# Mutating a minibinder against the ribonuclease P protein

A phenylalanine on a helix, with arginines and lysines around it, marks this site on the ribonuclease P protein component from Gammaproteobacteria. The starting design is a minibinder of 74 residues. All structures and binding outcomes here are computed predictions, with no assay behind them.

Target sequence: MIKISQKFIKSSRIQRAEDFRKTFQQGEKQKRGGLVVYVKPNDLGFARVGLVISKKIVPNAINRNRLKRLIRESFRLNQQRLPDVDIIVVVTRRSLYNNQVFLCDLDKQWSSLAISYNRA

Starting binder: MSKKKKEELYKEIDEEFKKLMKDNDGDVDIEEFMKKLAKKLGVKEFEKIIKKFEEEGGDDGELLEALRKFLESQ

Folding the sequences together gives this model.
Amino acid sequence: MIKISQKFIKSSRIQRAEDFRKTFQQGEKQKRGGLVVYVKPNDLGFARVGLVISKKIVPNAINRNRLKRLIRESFRLNQQRLPDVDIIVVVTRRSLYNNQVFLCDLDKQWSSLAISYNRA
Amino acid sequence: MSKKKKEELYKEIDEEFKKLMKDNDGDVDIEEFMKKLAKKLGVKEFEKIIKKFEEEGGDDGELLEALRKFLESQ
């Protein structure tokens, strides 16, 4: 079967509550600096992302929405090189010390996942 | 503790996730989630986890991991 079109990756969010729960419950927890992720293989043929972000940690709604956009954009730009996994990105206080460090840790995380699953 | 009771717990957890994800554009506020679950289900273990998180000033990752460990113990 030939996968021809990148346009089938329109929305790559974990949409079902059961899938979200199973990813944090059964997935592999990975830490990179202040970044925490949970990663679980899926059978969908593409990677998906879910976010854990609290009003307590990012109380300003504008900043919270901007951060969500940054994470989703970083994921979107890297999705094609990622394996078929569901990924939960957890925003922590340590994640927010420096936006450049946070984005750098995200990029390193995507690269790590691409390498870990391409050896098959 | 019965298999049926665990399945009911998972259904309640998933129902609450669904409500919060709908209200938050598909994202999850884990502290809000845990507080609502504790109230709805009356599970004292959730209350203890939330209290510890509030007293120690923990991160969402720590709270999520505590929930994961609780579910594994069931």

Each variant is built on and compared with the reference, the best design so far. Target residues are labelled as such, and all others belong to the binder.

## Isoleucine in place of Phe17, aspartate in place of Glu65

Q: Do these mutations help or hurt predicted binding?

A: They help, and both carry forward. In helix 1, Ile17 keeps the ring's contacts with target Ala17, Phe20 and Arg21 but loses target Phe24. In helix 4, Asp65 retains the hydrogen bond to target Tyr38 and adds a salt bridge to target Lys29. That bridge may outweigh the lost packing, though neither mutation is tested alone.

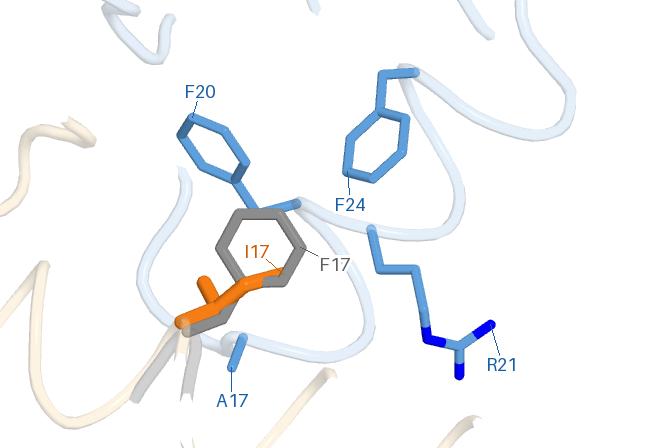
Isoleucine (orange) in place of Phe17 (gray), with target Ala17, Phe20, Arg21 and Phe24 in blue. Only one of the repeated predictions is pictured each time, with dashes for its possible hydrogen bonds; some don't hold up in repeat predictions, and the text doesn't count them.

## Glycine in place of Asp14, arginine in place of Asp27

Q: Does this pair bring stronger predicted binding than the reference?

A: No, modelled binding weakens greatly, and no reliable pose emerges. Asp14 in helix 1 pairs with target Arg21, and loop residue Asp27 with target Lys68 and Arg72. Removing both acids and adding a positive charge probably turns attraction into repulsion.

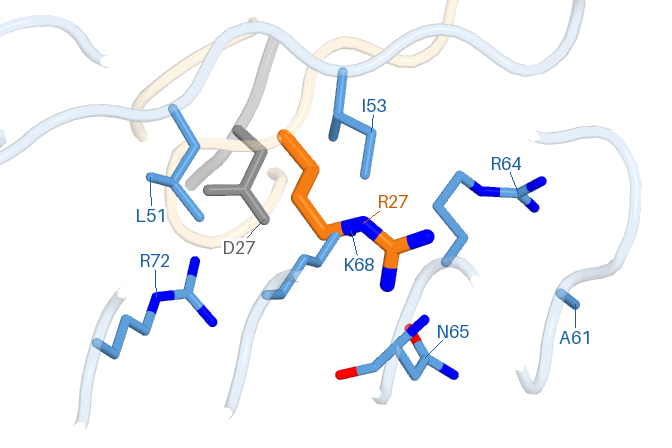
Arginine in place of Asp27, overlaid on the reference pose near target Leu51, Lys68 and Arg72.

## Methionine in place of Asn24, tyrosine in place of Ile30

Q: May I ask whether these mutations loosen the binder's hold?

A: Yes, the predicted hold is reduced. Met24 in the loop reaches target Lys55 and Lys68, while Tyr30 in helix 2 still rests against target Val52. However, Asp25 loses its salt bridge to target Arg13, which suggests a disturbed loop.

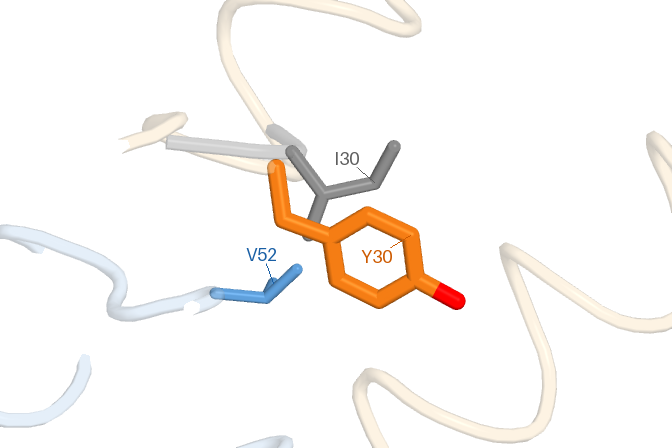
Tyrosine in place of Ile30, beside target Val52.

## Threonine in place of Ile17, glycine in place of Asp25

Q: Does this variant raise predicted binding?

A: It doesn't; it lowers it. The smaller, polar Thr17 touches target Ala17 but no longer target Phe20 or Arg21. Gly25 cannot form the aspartate's salt bridges to target Arg13 and Arg72. Either loss could be responsible.

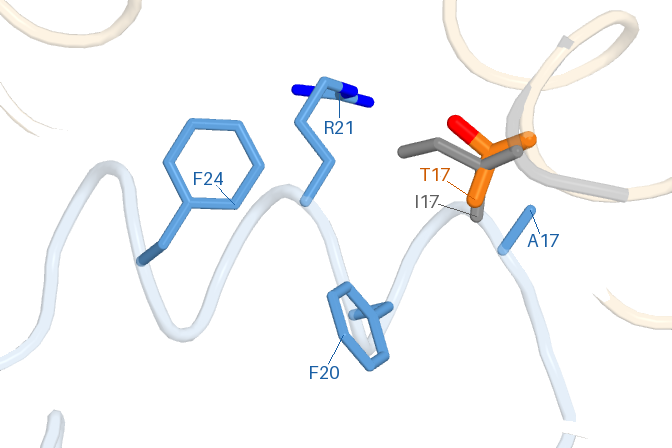
Threonine in place of Ile17, with target Ala17, Phe20, Arg21 and Phe24.

## Leucine in place of Glu31, alanine in place of both Lys40 and Asp59

Q: How does this variant compare with the reference in predicted affinity?

A: It falls far short, with no dependable placement. In the reference, Glu31 in helix 2 pairs with target Lys56, loop residue Asp59 meets target Thr92 and Arg93, and Lys40 makes no lasting contact. Losing acids beside basic residues is a plausible cause.

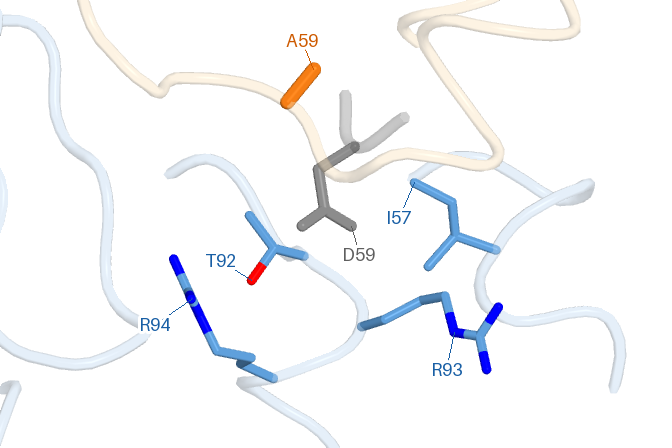
Alanine in place of Asp59, near target Thr92, Arg93 and Arg94.

## Leucine in place of both Glu31 and Phe53

Q: Do these leucines hurt or help modelled binding?

A: Neither. Leu31 still lies against target Lys56 without the salt bridge, and position 53 in helix 3 only grazes that lysine either way. The bridge seems dispensable, shifting suspicion for the previous result toward the loss of Asp59.

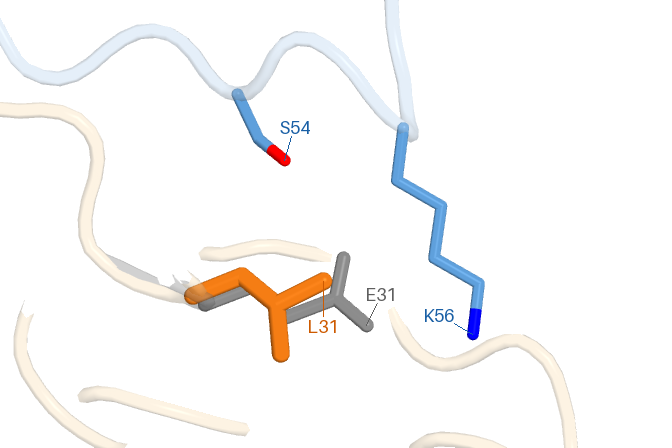
Leucine in place of Glu31, with target Ser54 and Lys56.

## Arginine in place of Ile13, phenylalanine in place of Asp14

Q: Do these helix 1 mutations help or hurt?

A: They hurt predicted binding badly, leaving the pose uncertain. Both original residues touch target Arg21. The variant removes that arginine's acidic partner and sets a like charge nearby, probably an unfavorable combination.

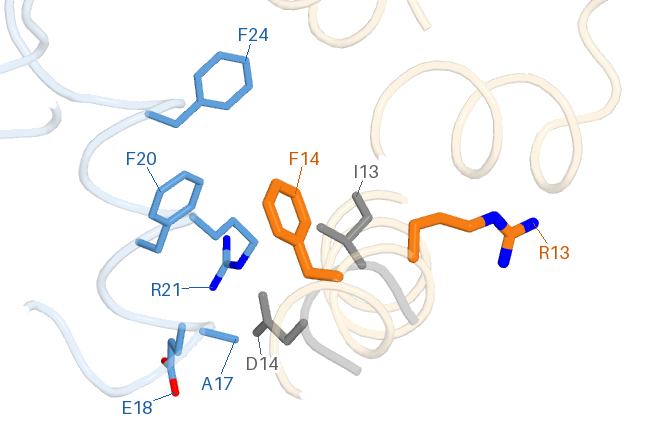
Arginine in place of Ile13 and phenylalanine in place of Asp14, near target Glu18 and Arg21.

## Tyrosine in place of Ile17, valine in place of Asp29

Q: Does this pair produce stronger binding in the model?

A: No, predicted binding weakens sharply. Tyr17 gives up target Arg21 and hydrogen bonds to the backbone of target Ile14. In the loop, Val29 loses the aspartate's hydrogen bond to the backbone of target Lys55. Asp25 also loses its salt bridges, so the damage may spread along the loop.

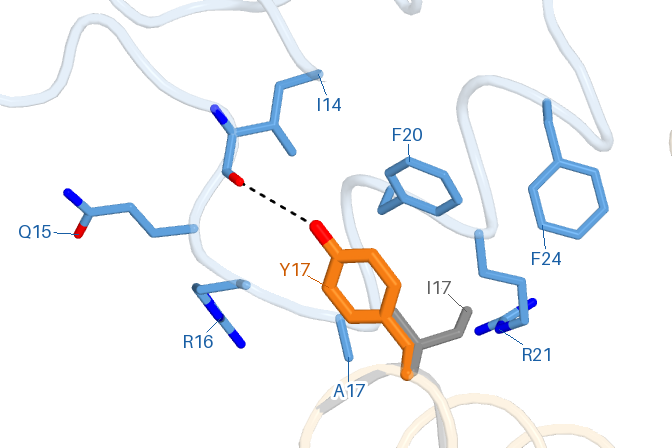
Tyrosine in place of Ile17, with target Ile14, Arg16, Ala17 and Phe20.

## Glutamate in place of Asp25, tyrosine in place of Val28

Q: Might these loop mutations reduce the predicted hold?

A: Yes, they reduce it. Glu25 keeps the charge but not the bridges to target Arg13 and Arg72. Tyr28 loses valine's packing against target Phe20 and its backbone pairing with target Leu51 and Ile53. Larger side chains apparently fit this loop poorly.

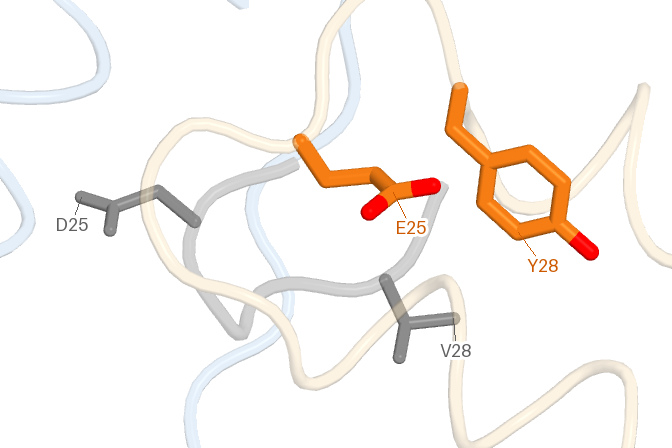
Glutamate in place of Asp25 and tyrosine in place of Val28, with the old binder overlaid on the new pose.

## Alanine in place of Gly58, aspartate in place of Gly61

Q: Do these mutations raise predicted binding?

A: They do, and both join the reference. Gly61 in helix 4 offers only a backbone hydrogen bond to target Tyr38, whereas Asp61 bridges to target Lys29 and touches target Val36 and Thr92. Loop residue Ala58 loses a backbone hydrogen bond to target Arg93. The pair may gain by adding negative charge against a basic surface.

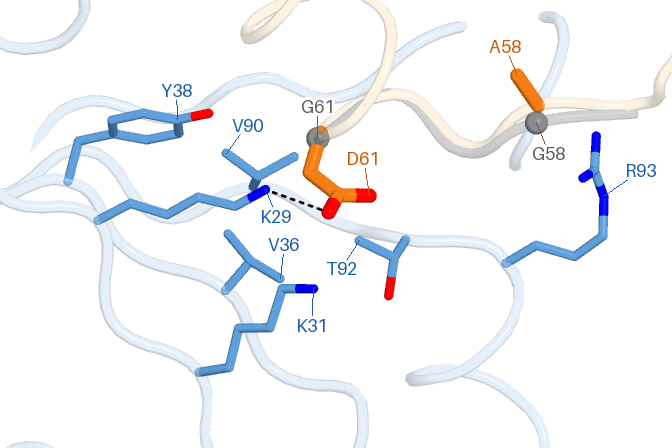
Alanine in place of Gly58 and aspartate in place of Gly61, with target Lys29, Val36, Thr92 and Arg93.

## Alanine in place of Asp14, methionine in place of Asp27, leucine in place of Asp59

Q: How does the expected affinity compare with the reference's?

A: It falls far below, and no convincing pose is found. The replaced aspartates face target Arg21, Lys68, Arg72 and Arg93. Nonpolar side chains cannot complement those charges, which likely explains the drop.

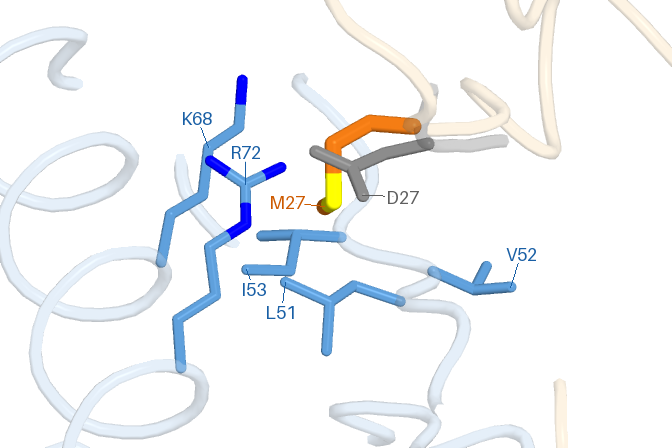
Methionine in place of Asp27, near target Leu51, Lys68 and Arg72.

## Leucine in place of Glu31, glutamate in place of Asp65

Q: Does this pair hurt or help computed binding?

A: Neither. Glu65 preserves the aspartate's bonds to target Lys29 and Tyr38, although Asp61 loses its bridge to that lysine. Leu31 again gives up the bridge to target Lys56 without evident cost.

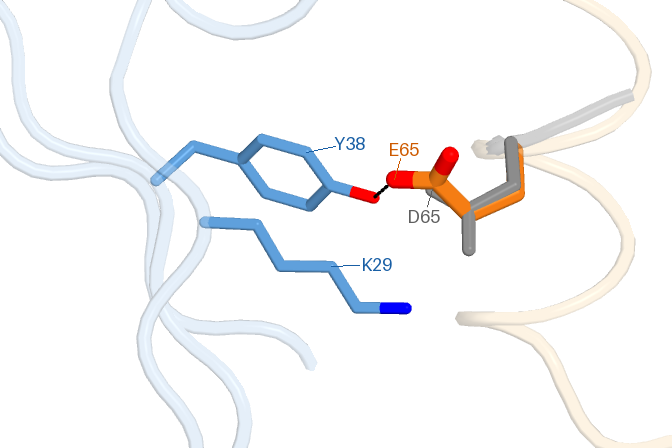
Glutamate in place of Asp65, with target Lys29 and Tyr38.

## Asparagine in place of Ile30, leucine in place of Asp65

Q: Do these mutations help or hurt?

A: They hurt predicted binding. Asn30 stays against target Val52 and adds backbone pairing with target Ile53, but Leu65 cannot keep the polar bonds to target Lys29 and Tyr38. Asp59 also lets go of target Thr92 and Arg93. The losses seem to outweigh the gains.

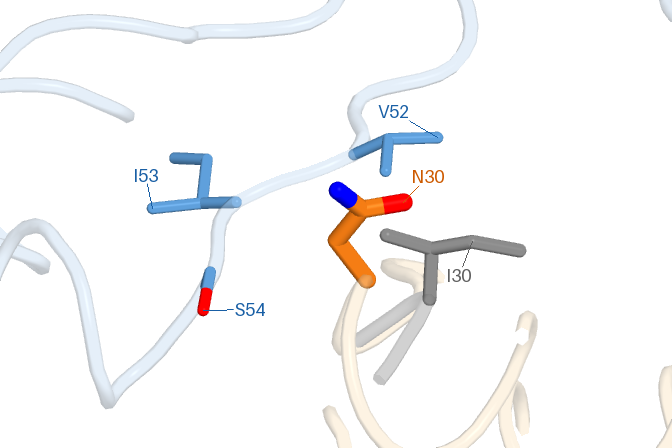
Asparagine in place of Ile30, beside target Val52, Ile53 and Ser54.

## Glutamate in place of Leu64, isoleucine in place of Leu71

Q: Do these helix 4 mutations strengthen modelled binding?

A: No, it weakens. Glu64 gains bonds to target Lys29 and Tyr38 but abandons target Val52 and Val90, while Ile71 adds contact with target Phe24. A charge probably suits the hydrophobic patch at position 64 poorly, even with a lysine within reach.

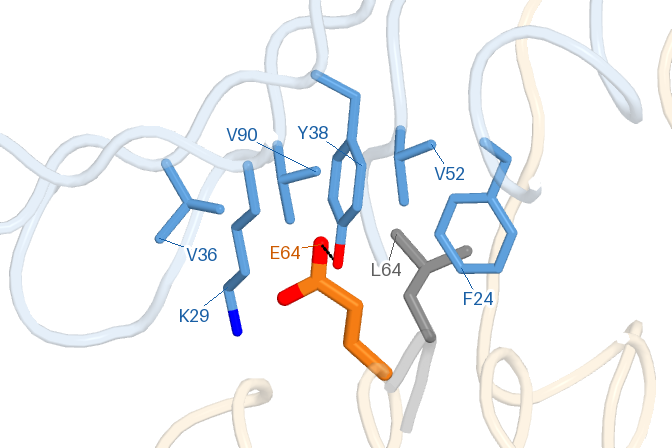
Glutamate in place of Leu64, among target Phe24, Lys29, Tyr38, Val52 and Val90.

## Tryptophan in place of Asp14, glycine in place of Val28, tyrosine in place of Leu64

Q: May I ask whether this variant reduces the hold?

A: Yes, the predicted hold drops steeply, with no trustworthy pose. The mutations remove the acid facing target Arg21 and the side chain against target Phe20, and may crowd target Val52 and Val90. Their effects cannot be separated.

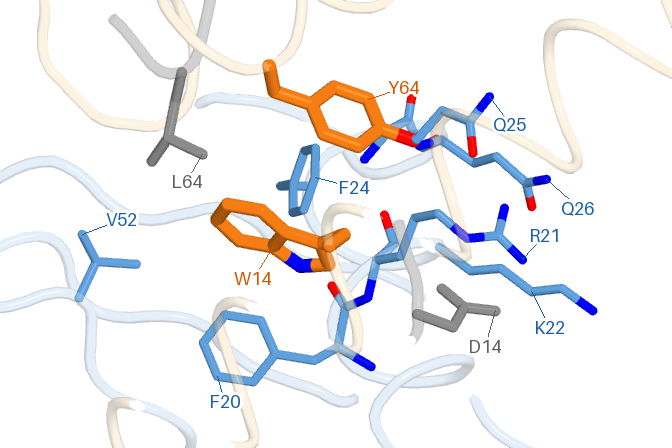
Tryptophan in place of Asp14 and tyrosine in place of Leu64, overlaid on the reference pose near target Arg21, Phe24 and Val52.

## Glycine in place of Asp25, lysine in place of Arg68

Q: Does this pair raise predicted binding?

A: It doesn't; it lowers it greatly, and the binder shifts. Gly25 again forfeits the bridges to target Arg13 and Arg72. Arg68 in helix 4 bonds to the backbone of target Gln25 and Gly27, but lysine reaches only the latter. Weakening separate anchors together may permit the shift.

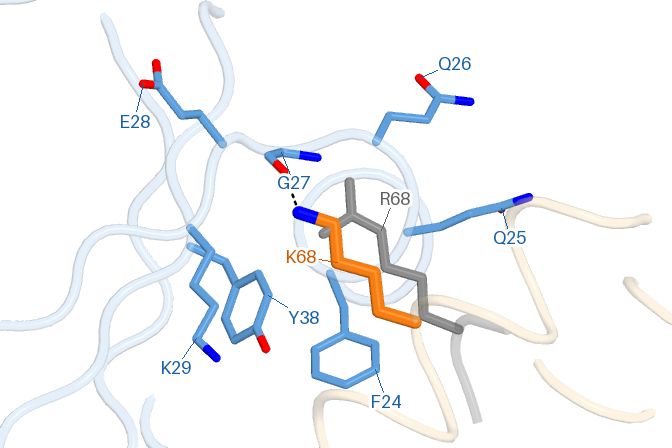
Lysine in place of Arg68, with target Phe24, Gln25 and Gly27.

## Glutamate in place of Lys5, valine in place of Ile13, methionine in place of Phe33

Q: How does this variant compare in predicted affinity?

A: It outperforms the reference and replaces it. Val13 touches target Arg21 as isoleucine does, while position 5 in helix 1 and position 33 in helix 2 make no persistent target contact. Elsewhere, Leu71 regains target Phe24, but the contacts do not clearly explain the improvement.

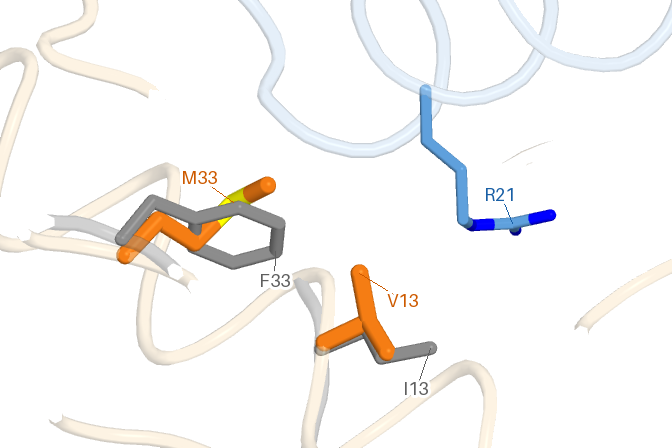
Valine in place of Ile13 and methionine in place of Phe33, with target Arg21.

## What this target wants from a binder

This last variant is the best overall, with predicted binding far better than the start. It carries Glu5, Val13, Ile17, Met33, Ala58, Asp61 and Asp65.

Final binder: MSKKEKEELYKEVDEEIKKLMKDNDGDVDIEEMMKKLAKKLGVKEFEKIIKKFEEEGADDDELLDALRKFLESQ

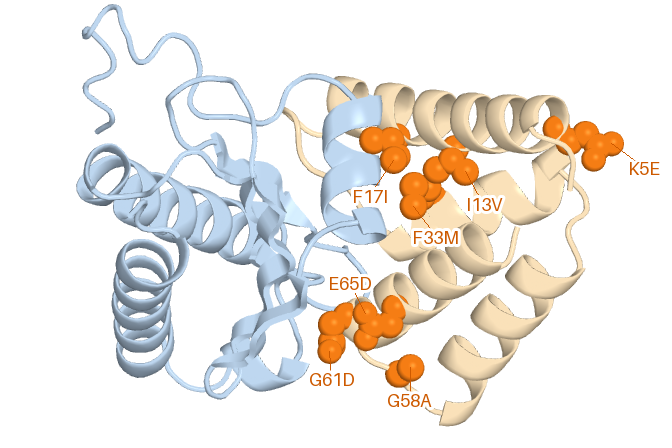
The final complex, with the target pale blue, the binder pale orange and the mutated side chains as orange spheres.

The predictions favor acids facing the target's basic residues: Asp14 at target Arg21, Asp25 at target Arg13 and Arg72, Asp27 at target Lys68 and Arg72, and Asp59 at target Arg93 and Arg94. Target Lys29 is well served by Asp61 and either acid at position 65.

They also favor moderately sized hydrophobic side chains, with Ile17 and Val28 against target Phe20, and Leu64 among target Phe24, Tyr38, Val52 and Val90. The Val28 backbone and the Arg68 side chain add hydrogen bonds to the target's backbone.

Because every variant combines mutations, these preferences are inferences. The predictions argue against removing interface acids (Glu31 appears to be an exception), enlarging loop positions 25 and 28, placing threonine or tyrosine at 17, or putting a charge at 64.